# Mutating a nanobody against a DUF3892 domain-containing protein

The target was a DUF3892 domain-containing protein from Lentilactobacillus hilgardii.

Target sequence: MEYQIIAIHLNQRSKSKKITKVRLSNGEVQTAFLIAANLMNHDKYYYVIHDAASTKFPIKCDYTIYGTPFIKTVARDTNSKDDLLKLPKF

Starting nanobody, numbered sequentially along the chain: QVQLVEYGGGSVQAGGYLRLSCVASGSIFRTYILGWYRQAPGKERELVASINSSDIILYADSVKGRFTISRDNAKNTVYLQMNSLKPEDTAVYYCAALDRETLEIDYWGQGTQVTVSS

Predicted structure:
Amino acid sequence: MEYQIIAIHLNQRSKSKKITKVRLSNGEVQTAFLIAANLMNHDKYYYVIHDAASTKFPIKCDYTIYGTPFIKTVARDTNSKDDLLKLPKF
Amino acid sequence: QVQLVEYGGGSVQAGGYLRLSCVASGSIFRTYILGWYRQAPGKERELVASINSSDIILYADSVKGRFTISRDNAKNTVYLQMNSLKPEDTAVYYCAALDRETLEIDYWGQGTQVTVSS
Repeated sequence: MEYQIIAIHLNQRSKSKKITKVRLSNGEVQTAFLIAANLMNHDKYYYVIHDAASTKFPIKCDYTIYGTPFIKTVARDTNSKDDLLKLPKF
Repeated sequence: QVQLVEYGGGSVQAGGYLRLSCVASGSIFRTYILGWYRQAPGKERELVASINSSDIILYADSVKGRFTISRDNAKNTVYLQMNSLKPEDTAVYYCAALDRETLEIDYWGQGTQVTVSS
């Protein structure tokens, strides 16, 4: 399956402000835990940048130093902006 | 009060097997993501495997295919079946409970030693 992320939720309990939930274009809300499990099952997640609907930007799951999952953009190079963080917040 | 208790650690030879158990309080078991983490000497603590109340499972790449995590809802217990053990699996293994919304770890167990000799 391929999923489009349209909004993000930042963890309010932690100073780290990691992306721990997303809203998908199909209306579903998924946590980073479920997304990590789905990525392991070869599902794909992407977002688009405003006015760039032809380009799909992939995401990946990463883990804090304590081993908790969060999501982030796949960097194209070392200077890539974290454009995932610019999506609408909920 | 103790929220998470690990059992089943020990010493085995490479190629052997062990099963770890983590008994959680009923409220933690029902509401948290439960997982196994390990810390080898001089290394950071790392995820081994975790499972939520809907049986969605994550594994670290290093253990996938060798370790199996499971739940027993009647006993409020999470198991880690460790097969084909290698010396690099030697570590203190911790049970942990992650808040399902924030994904922060709210509780750690005390840890159980697993030693795999060559």

All structures and binding changes here came from computational prediction, not measurement.

## CDR3 and the target's Arg13 loop

The first candidate changed the binder's leucine 103 to phenylalanine. This CDR3 leucine lay against the target's Ala32, Phe33 and Pro69. Relative to the starting design, the candidate was predicted to bind far worse. It had no reliable placement on the target, perhaps because a rigid ring did not fit where the smaller leucine had.

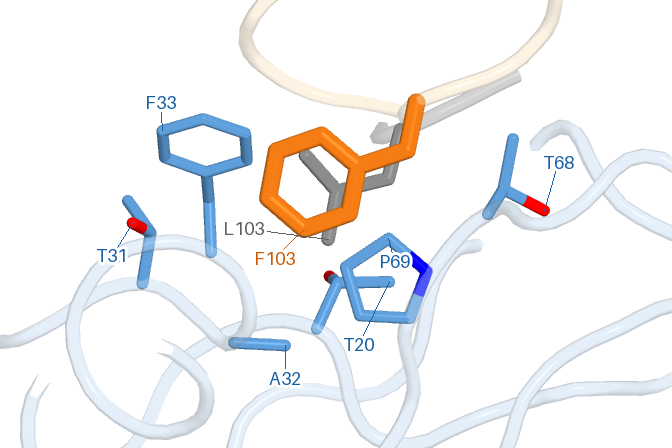
Leucine 103 to phenylalanine near Ala32, Phe33 and Pro69, with the old side chain gray, the new one orange and target residues blue. The close-ups each come from a single predicted structure, whose polar contacts are dashed; a bond that most other predictions lack is treated as absent in the text.

Next came aspartate 99 to serine with isoleucine 105 to glycine. Asp99 formed a salt bridge with the target's Arg13, and Ile105 rested on its Tyr66 and Thr68. The pair greatly weakened predicted binding and left the complex uncertain. Losing either the charge or the hydrophobic side chain could have been responsible.

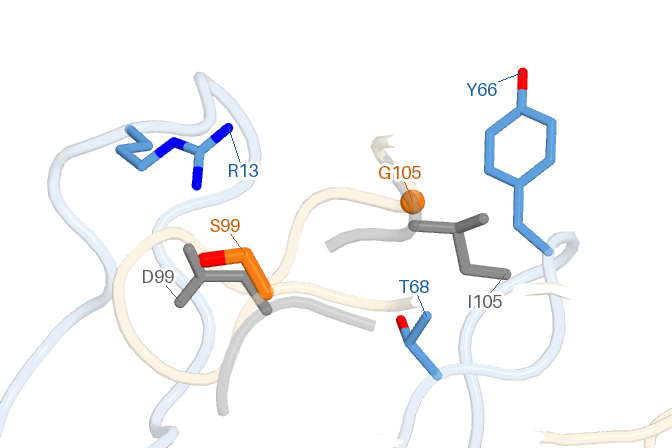
Aspartate 99 to serine and isoleucine 105 to glycine, laid onto the earlier pose beside the target's Arg13, Tyr66 and Thr68.

Another candidate combined leucine 98 to arginine with threonine 102 to glutamate. Leu98 touched the target's Thr68, while Thr102 lay against its Arg13 and hydrogen-bonded to it. In this variant, predicted recognition of the target improved, making it the running best.

Arg98 kept the Thr68 contact and added a hydrogen bond to it. Glu102 settled against the target's Asn11 and Arg13 and hydrogen-bonded to the backbone of Gln12 and Arg13. Carboxylates accept hydrogen bonds well from backbone NH groups, which may have helped, though neither mutation was tried alone.

Other contacts shifted too. The binder's Tyr37 moved its packing from the target's Gly67 to Tyr66, while its Leu47 reached Gly67 and its Ser50 reached Phe33. Its Lys64 left the target's Met40, and its Leu103 left Ala32.

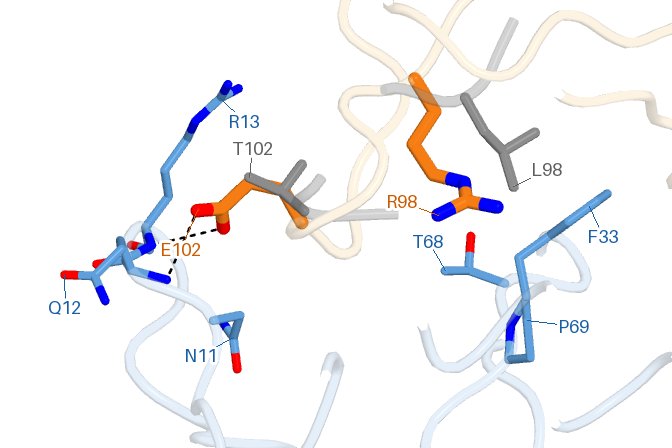
Leucine 98 to arginine and threonine 102 to glutamate, with the target's Asn11, Gln12, Arg13 and Thr68.

Glutamate 102 to leucine then replaced the residue bonded to the target's Gln12 and Arg13 backbone. The model estimated that this diminished binding, and it offered no dependable pose. A leucine side chain cannot hydrogen-bond, so the result suggested that this loop favored a polar partner.

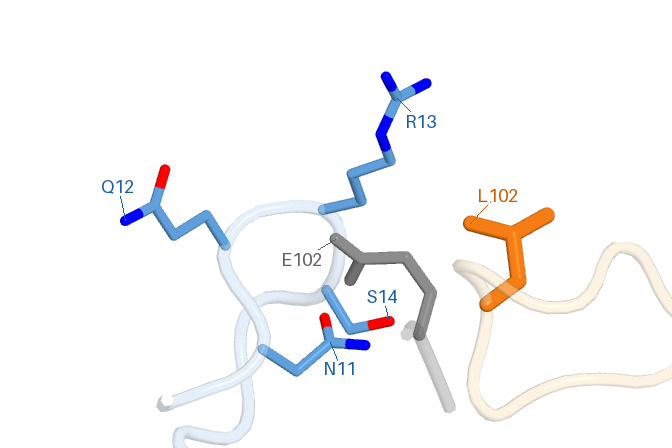
Glutamate 102 to leucine beside the target's Asn11, Gln12, Arg13 and Ser14.

The next candidate changed glutamate 104 to glutamine and aspartate 106 to glutamine. In the running best, Glu104 only grazed the target's Ser14, whereas Asp106 was salt-bridged to its Arg13. The predicted outcome was a steep decline, with no settled pose. Removing the salt bridge was the more obvious suspect, but both mutations took away negative charge near a basic loop.

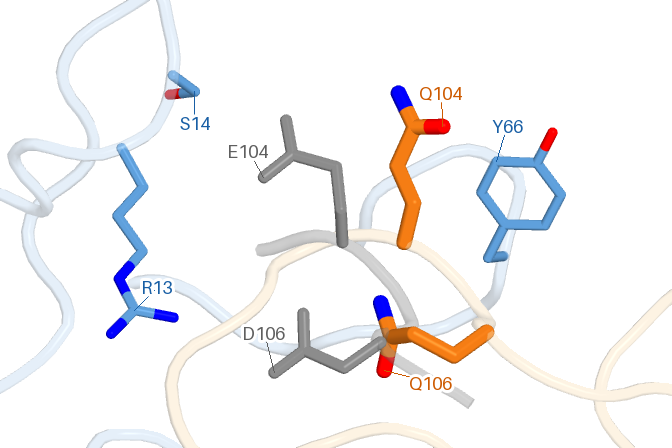
Glutamate 104 to glutamine and aspartate 106 to glutamine, with the target's Arg13, Ser14 and Tyr66.

## CDR2 and the Phe33 helix

In CDR2, asparagine 52 to serine was paired with leucine 58 to tryptophan. Asn52 touched the target's Phe33, and Leu58 covered the helical face formed by its Phe33, Ala36, Ala37 and Met40. With both applied, modelled binding was sharply reduced and the nanobody's position became unclear. Tryptophan may have been too bulky, although the shorter serine could also have contributed.

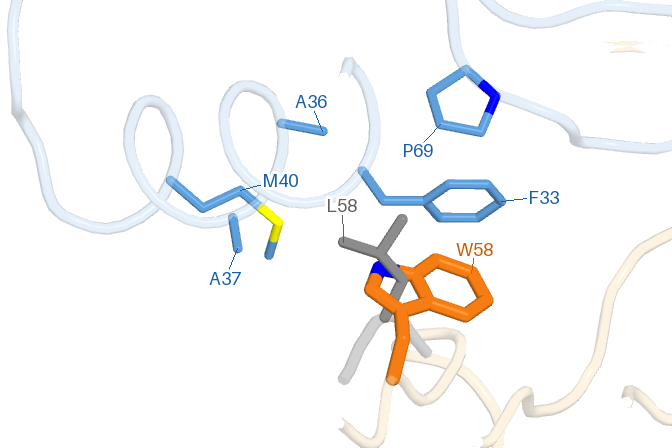
Leucine 58 to tryptophan by the target's Phe33, Ala36, Ala37 and Met40.

## CDR3 along the target's strands and loops

Glutamate 101 to glutamine altered a residue that lay against the target's Lys21, formed a salt bridge with it and used its own backbone to hydrogen-bond to the target's Thr20. Relative to the running best, this candidate was expected to bind worse. Gln101 kept the packing and the backbone bond, but the salt bridge became a neutral hydrogen bond. Since the shape hardly changed, the charge itself probably mattered.

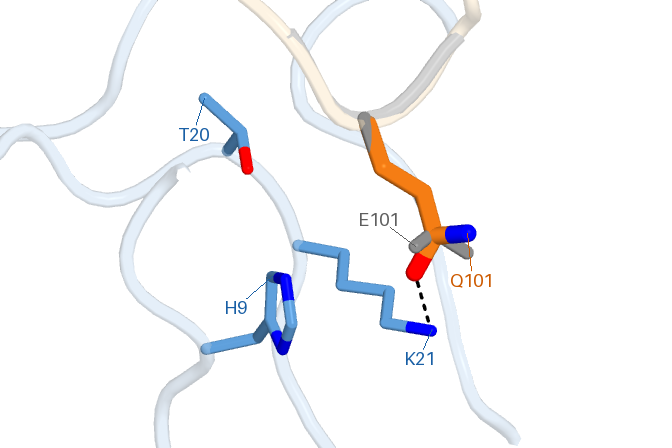
Glutamate 101 to glutamine, with the target's His9, Thr20 and Lys21.

Leucine 103 to tyrosine followed. By now Leu103 sat against the target's Asn11, Lys18 and Thr20, with its backbone hydrogen-bonded to Thr68. The mutation weakened predicted binding.

Tyr103 kept the Thr68 bond, touched the target's Lys18, Ile19, Thr68, Pro69 and Phe70, and hydrogen-bonded to the Ile19 backbone. The binder's Leu58 also reached Pro69. However, Glu101 lost its Thr20 bond and its packing against Lys21, and Glu102 lost touch with Asn11. The ring apparently gained its contacts at its neighbors' expense.

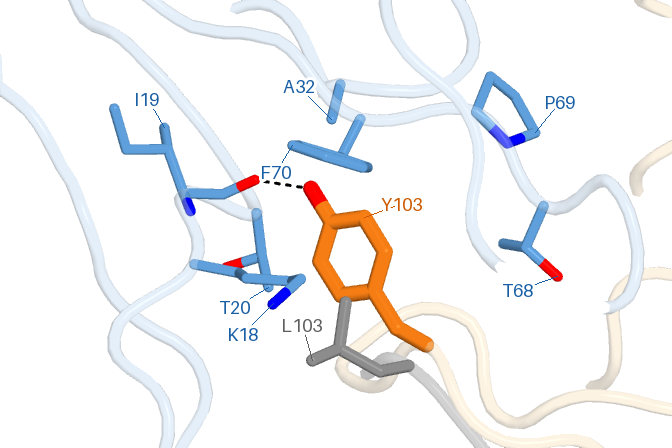
Leucine 103 to tyrosine among the target's Lys18, Ile19, Thr68, Pro69 and Phe70.

Aspartate 106 to glycine removed a side chain salt-bridged to the target's Arg13. In this variant, computed recognition was poorer than in the running best, and no trustworthy pose emerged. That supported a role for the charge at 106, though glycine could also have loosened the loop.

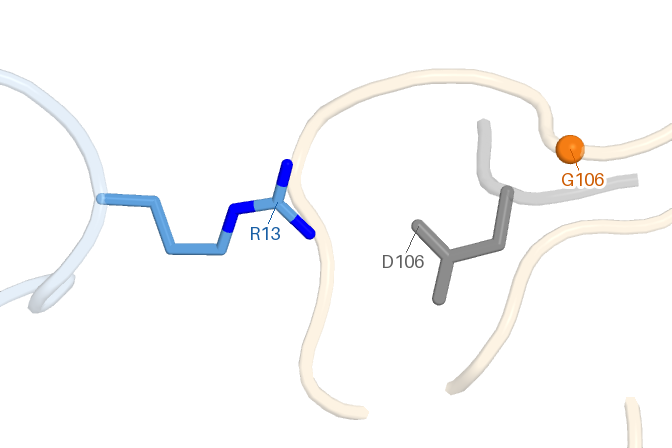
Aspartate 106 to glycine beside the target's Arg13.

Asparagine 52 to tyrosine was then combined with glutamate 102 to leucine. Asn52 contacted the target's Phe33, and Glu102 held the backbone of its Gln12 and Arg13. The model estimated that binding fell greatly, and it could not place the binder with confidence. Leu102 alone had been less costly, so the tyrosine probably added a penalty, perhaps by crowding Phe33.

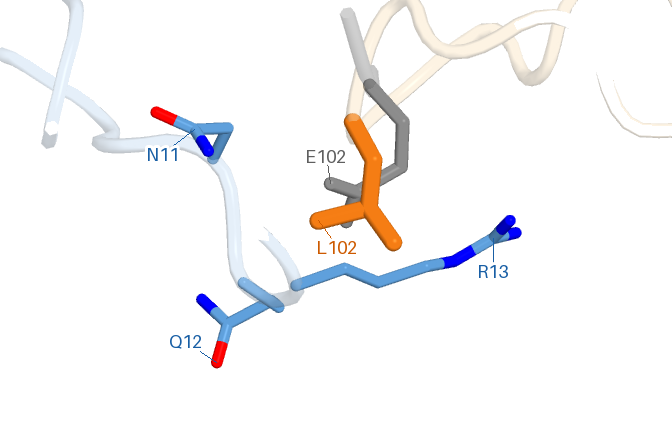
Glutamate 102 to leucine, laid onto the earlier pose with the target's Asn11, Gln12 and Arg13.

Another candidate carried glutamate 101 to tryptophan and leucine 103 to tyrosine. Glu101 paired with the target's Lys21, Leu103 touched its Asn11 and Lys18, and both contacted its Thr20. The predicted result was a large decline, without a clear binding arrangement. This exceeded the loss with Tyr103 alone, plausibly because tryptophan added bulk and removed the salt bridge.

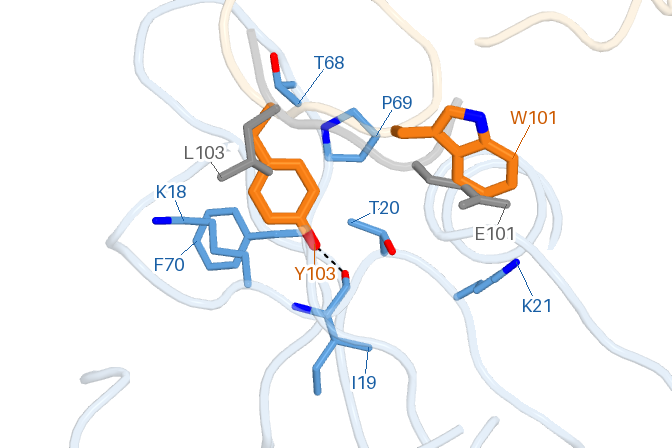
Glutamate 101 to tryptophan and leucine 103 to tyrosine, with the target's Lys18, Thr20, Lys21 and Phe70.

Arginine 98 to phenylalanine came with glutamate 102 to threonine, the starting residue there. Arg98 hydrogen-bonded to the target's Thr68, and Glu102 to its Gln12 and Arg13 backbone. With these applied, expected binding was much reduced and the pose was unresolved. Phenylalanine could not supply arginine's bond, and threonine may have lacked glutamate's reach, but their effects could not be separated.

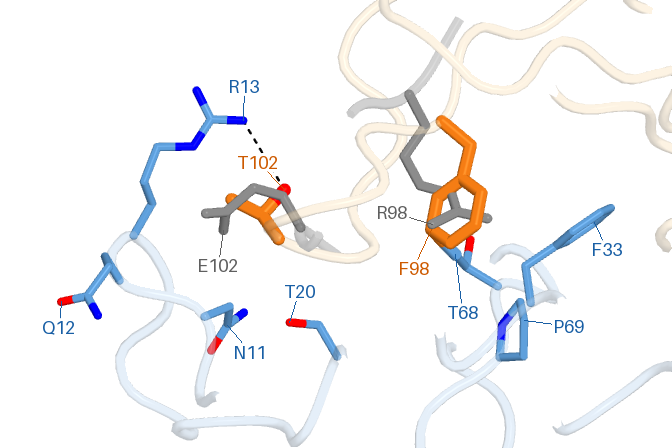
Arginine 98 to phenylalanine and glutamate 102 to threonine near the target's Gln12, Arg13 and Thr68.

## CDR2 around Phe33

Asparagine 52 to aspartate changed the charge of a residue touching the target's Phe33 while preserving its size. Relative to the running best, this candidate was predicted to bind better, and it took over that role. Asp52 touched the same ring, so the contacts did not explain the gain.

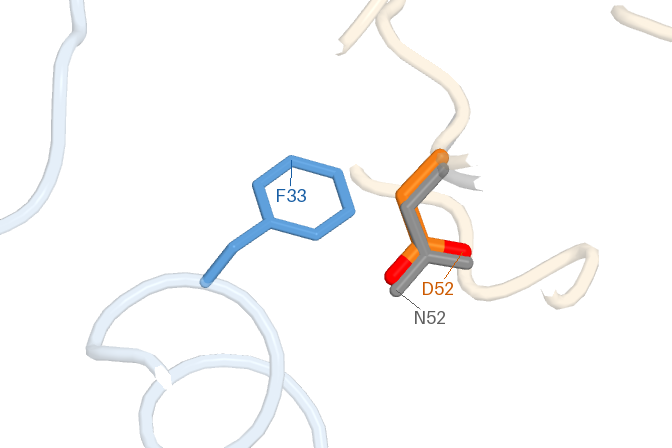
Asparagine 52 to aspartate next to the target's Phe33.

Aspartate 55 to leucine was then tried with isoleucine 57 to glycine. Asp55 had no lasting contact with the target, and Ile57 only brushed its Phe33. The pair strengthened modelled binding and became the running best.

Neither new residue steadily touched the target. The binder's Ile56 even lost contact with the target's Leu34, and Arg98 lost its hydrogen bond to Thr68, suggesting that bond was dispensable. A change in CDR2's shape might have helped, but the contacts gave no explanation.

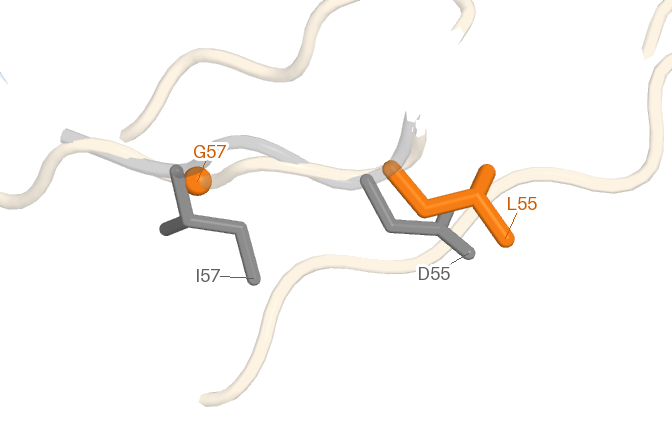
Aspartate 55 to leucine and isoleucine 57 to glycine, with no target residue close enough to draw.

## Position 103 and the surrounding interface

Leucine 103 to arginine replaced a residue now nestled against the target's Asn11, Lys18 and Thr64, its backbone still bonded to Thr68. In this variant, predicted recognition was far poorer, and no convincing complex formed. A long, positive side chain beside Lys18 may have brought both crowding and repulsion.

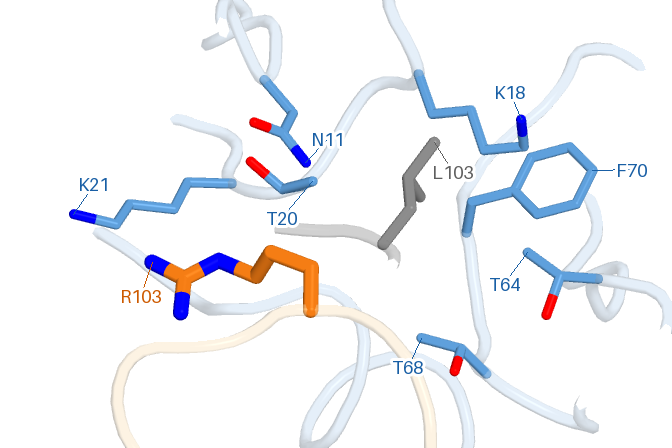
Leucine 103 to arginine among the target's Asn11, Lys18, Thr64 and Thr68.

Next were leucine 58 to methionine and aspartate 99 to isoleucine. Leu58 still covered the target's Phe33, Ala36, Ala37 and Met40, while Asp99 now made only marginal contact with its Arg13. The model estimated a large loss of binding and left the pose in doubt. Flexible methionine may have fitted the helix less well, or Asp99 may have contributed through its charge or by shaping CDR3.

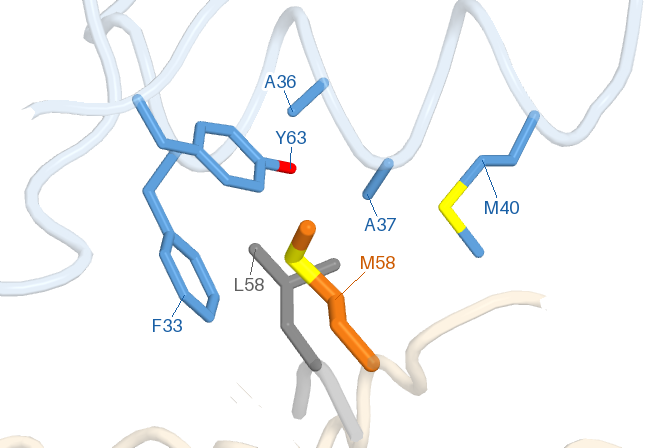
Leucine 58 to methionine against the target's Phe33, Ala36, Ala37 and Met40.

Isoleucine 33 to tryptophan, in CDR1, was paired with leucine 103 to methionine. Ile33 leaned on the target's Phe33, and Leu103 on its Asn11, Lys18 and Thr64. The computed outcome was a severe decline, with no reliable placement. Both positions stayed hydrophobic, which pointed to a problem of shape at one or both.

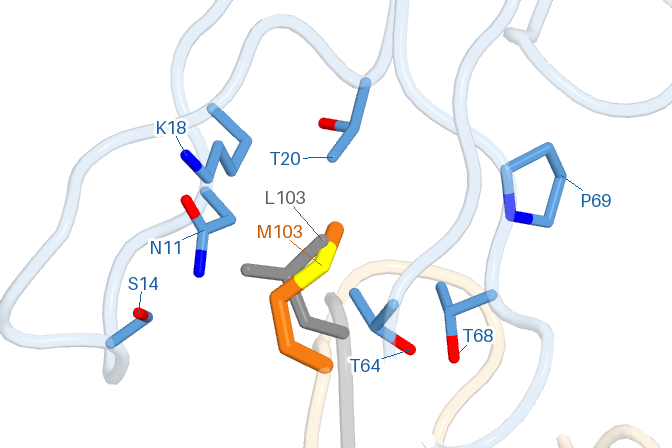
Leucine 103 to methionine, with the target's Asn11, Lys18, Thr64 and Thr68.

Leucine 103 to glutamate with glutamate 104 to leucine swapped adjacent side chains. Leu103 contacted the target's Asn11, Lys18 and Thr64, while Glu104 skimmed its Arg13 and Ser14. With the swap applied, predicted binding was greatly reduced and the pose uncertain. Net charge was unchanged, so the placement of the acidic and hydrophobic groups probably mattered.

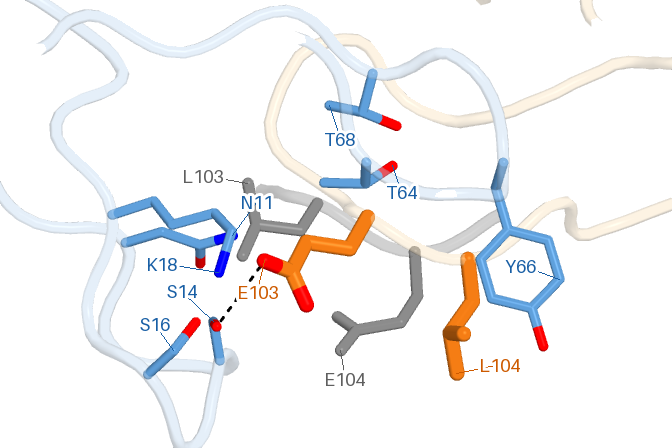
Leucine 103 to glutamate and glutamate 104 to leucine, with the target's Asn11, Ser14, Lys18 and Thr64.

## What the predictions favor

The best design carried asparagine 52 to aspartate, aspartate 55 to leucine, isoleucine 57 to glycine, leucine 98 to arginine and threonine 102 to glutamate. It was predicted to bind far better than the start, with a confidently modelled interface.

Final sequence: QVQLVEYGGGSVQAGGYLRLSCVASGSIFRTYILGWYRQAPGKERELVASIDSSLIGLYADSVKGRFTISRDNAKNTVYLQMNSLKPEDTAVYYCAARDREELEIDYWGQGTQVTVSS

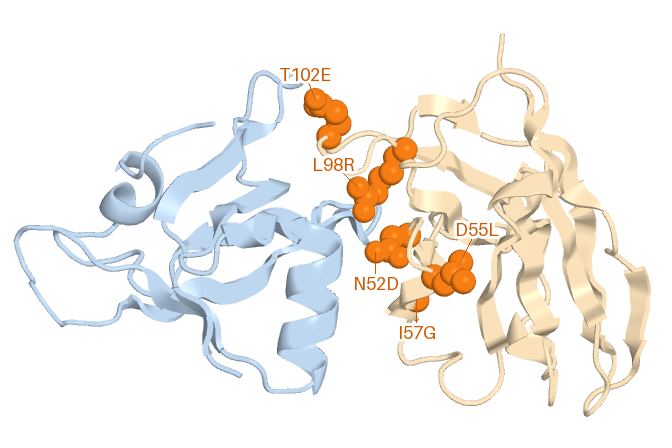
The final complex, with the target pale blue, the binder pale orange and side chains that differ from the start as orange spheres.

Along the target's basic surface, the predictions favored well-placed acidic residues in CDR3: Glu101 for Lys21, Glu102 for the Gln12 and Arg13 backbone, and Asp106 for the Arg13 side chain. Between them, the binder's Leu103 fitted against Asn11, Lys18 and Thr64, and every candidate replacing it fared worse.

On the target's Phe33 helix, the favored design used modestly sized side chains, with the binder's Ile33, Ser50, Asp52 and Ile56 around the ring and Leu58 extending to Ala36, Ala37 and Met40. The target's stretch from Tyr66 to Thr68 met the binder's Arg98 and framework residues Tyr37, Leu47 and Trp108, although those framework positions were never varied.

The predictions argued against neutralizing the binder's acids at 101, 102 and 106, and against aromatic or positively charged residues at 103. Candidates with large rings at 33, 52, 58, 98 or 101 also did badly, though always alongside another mutation. Overall, this target appeared to favor matched charges and compact packing over added bulk.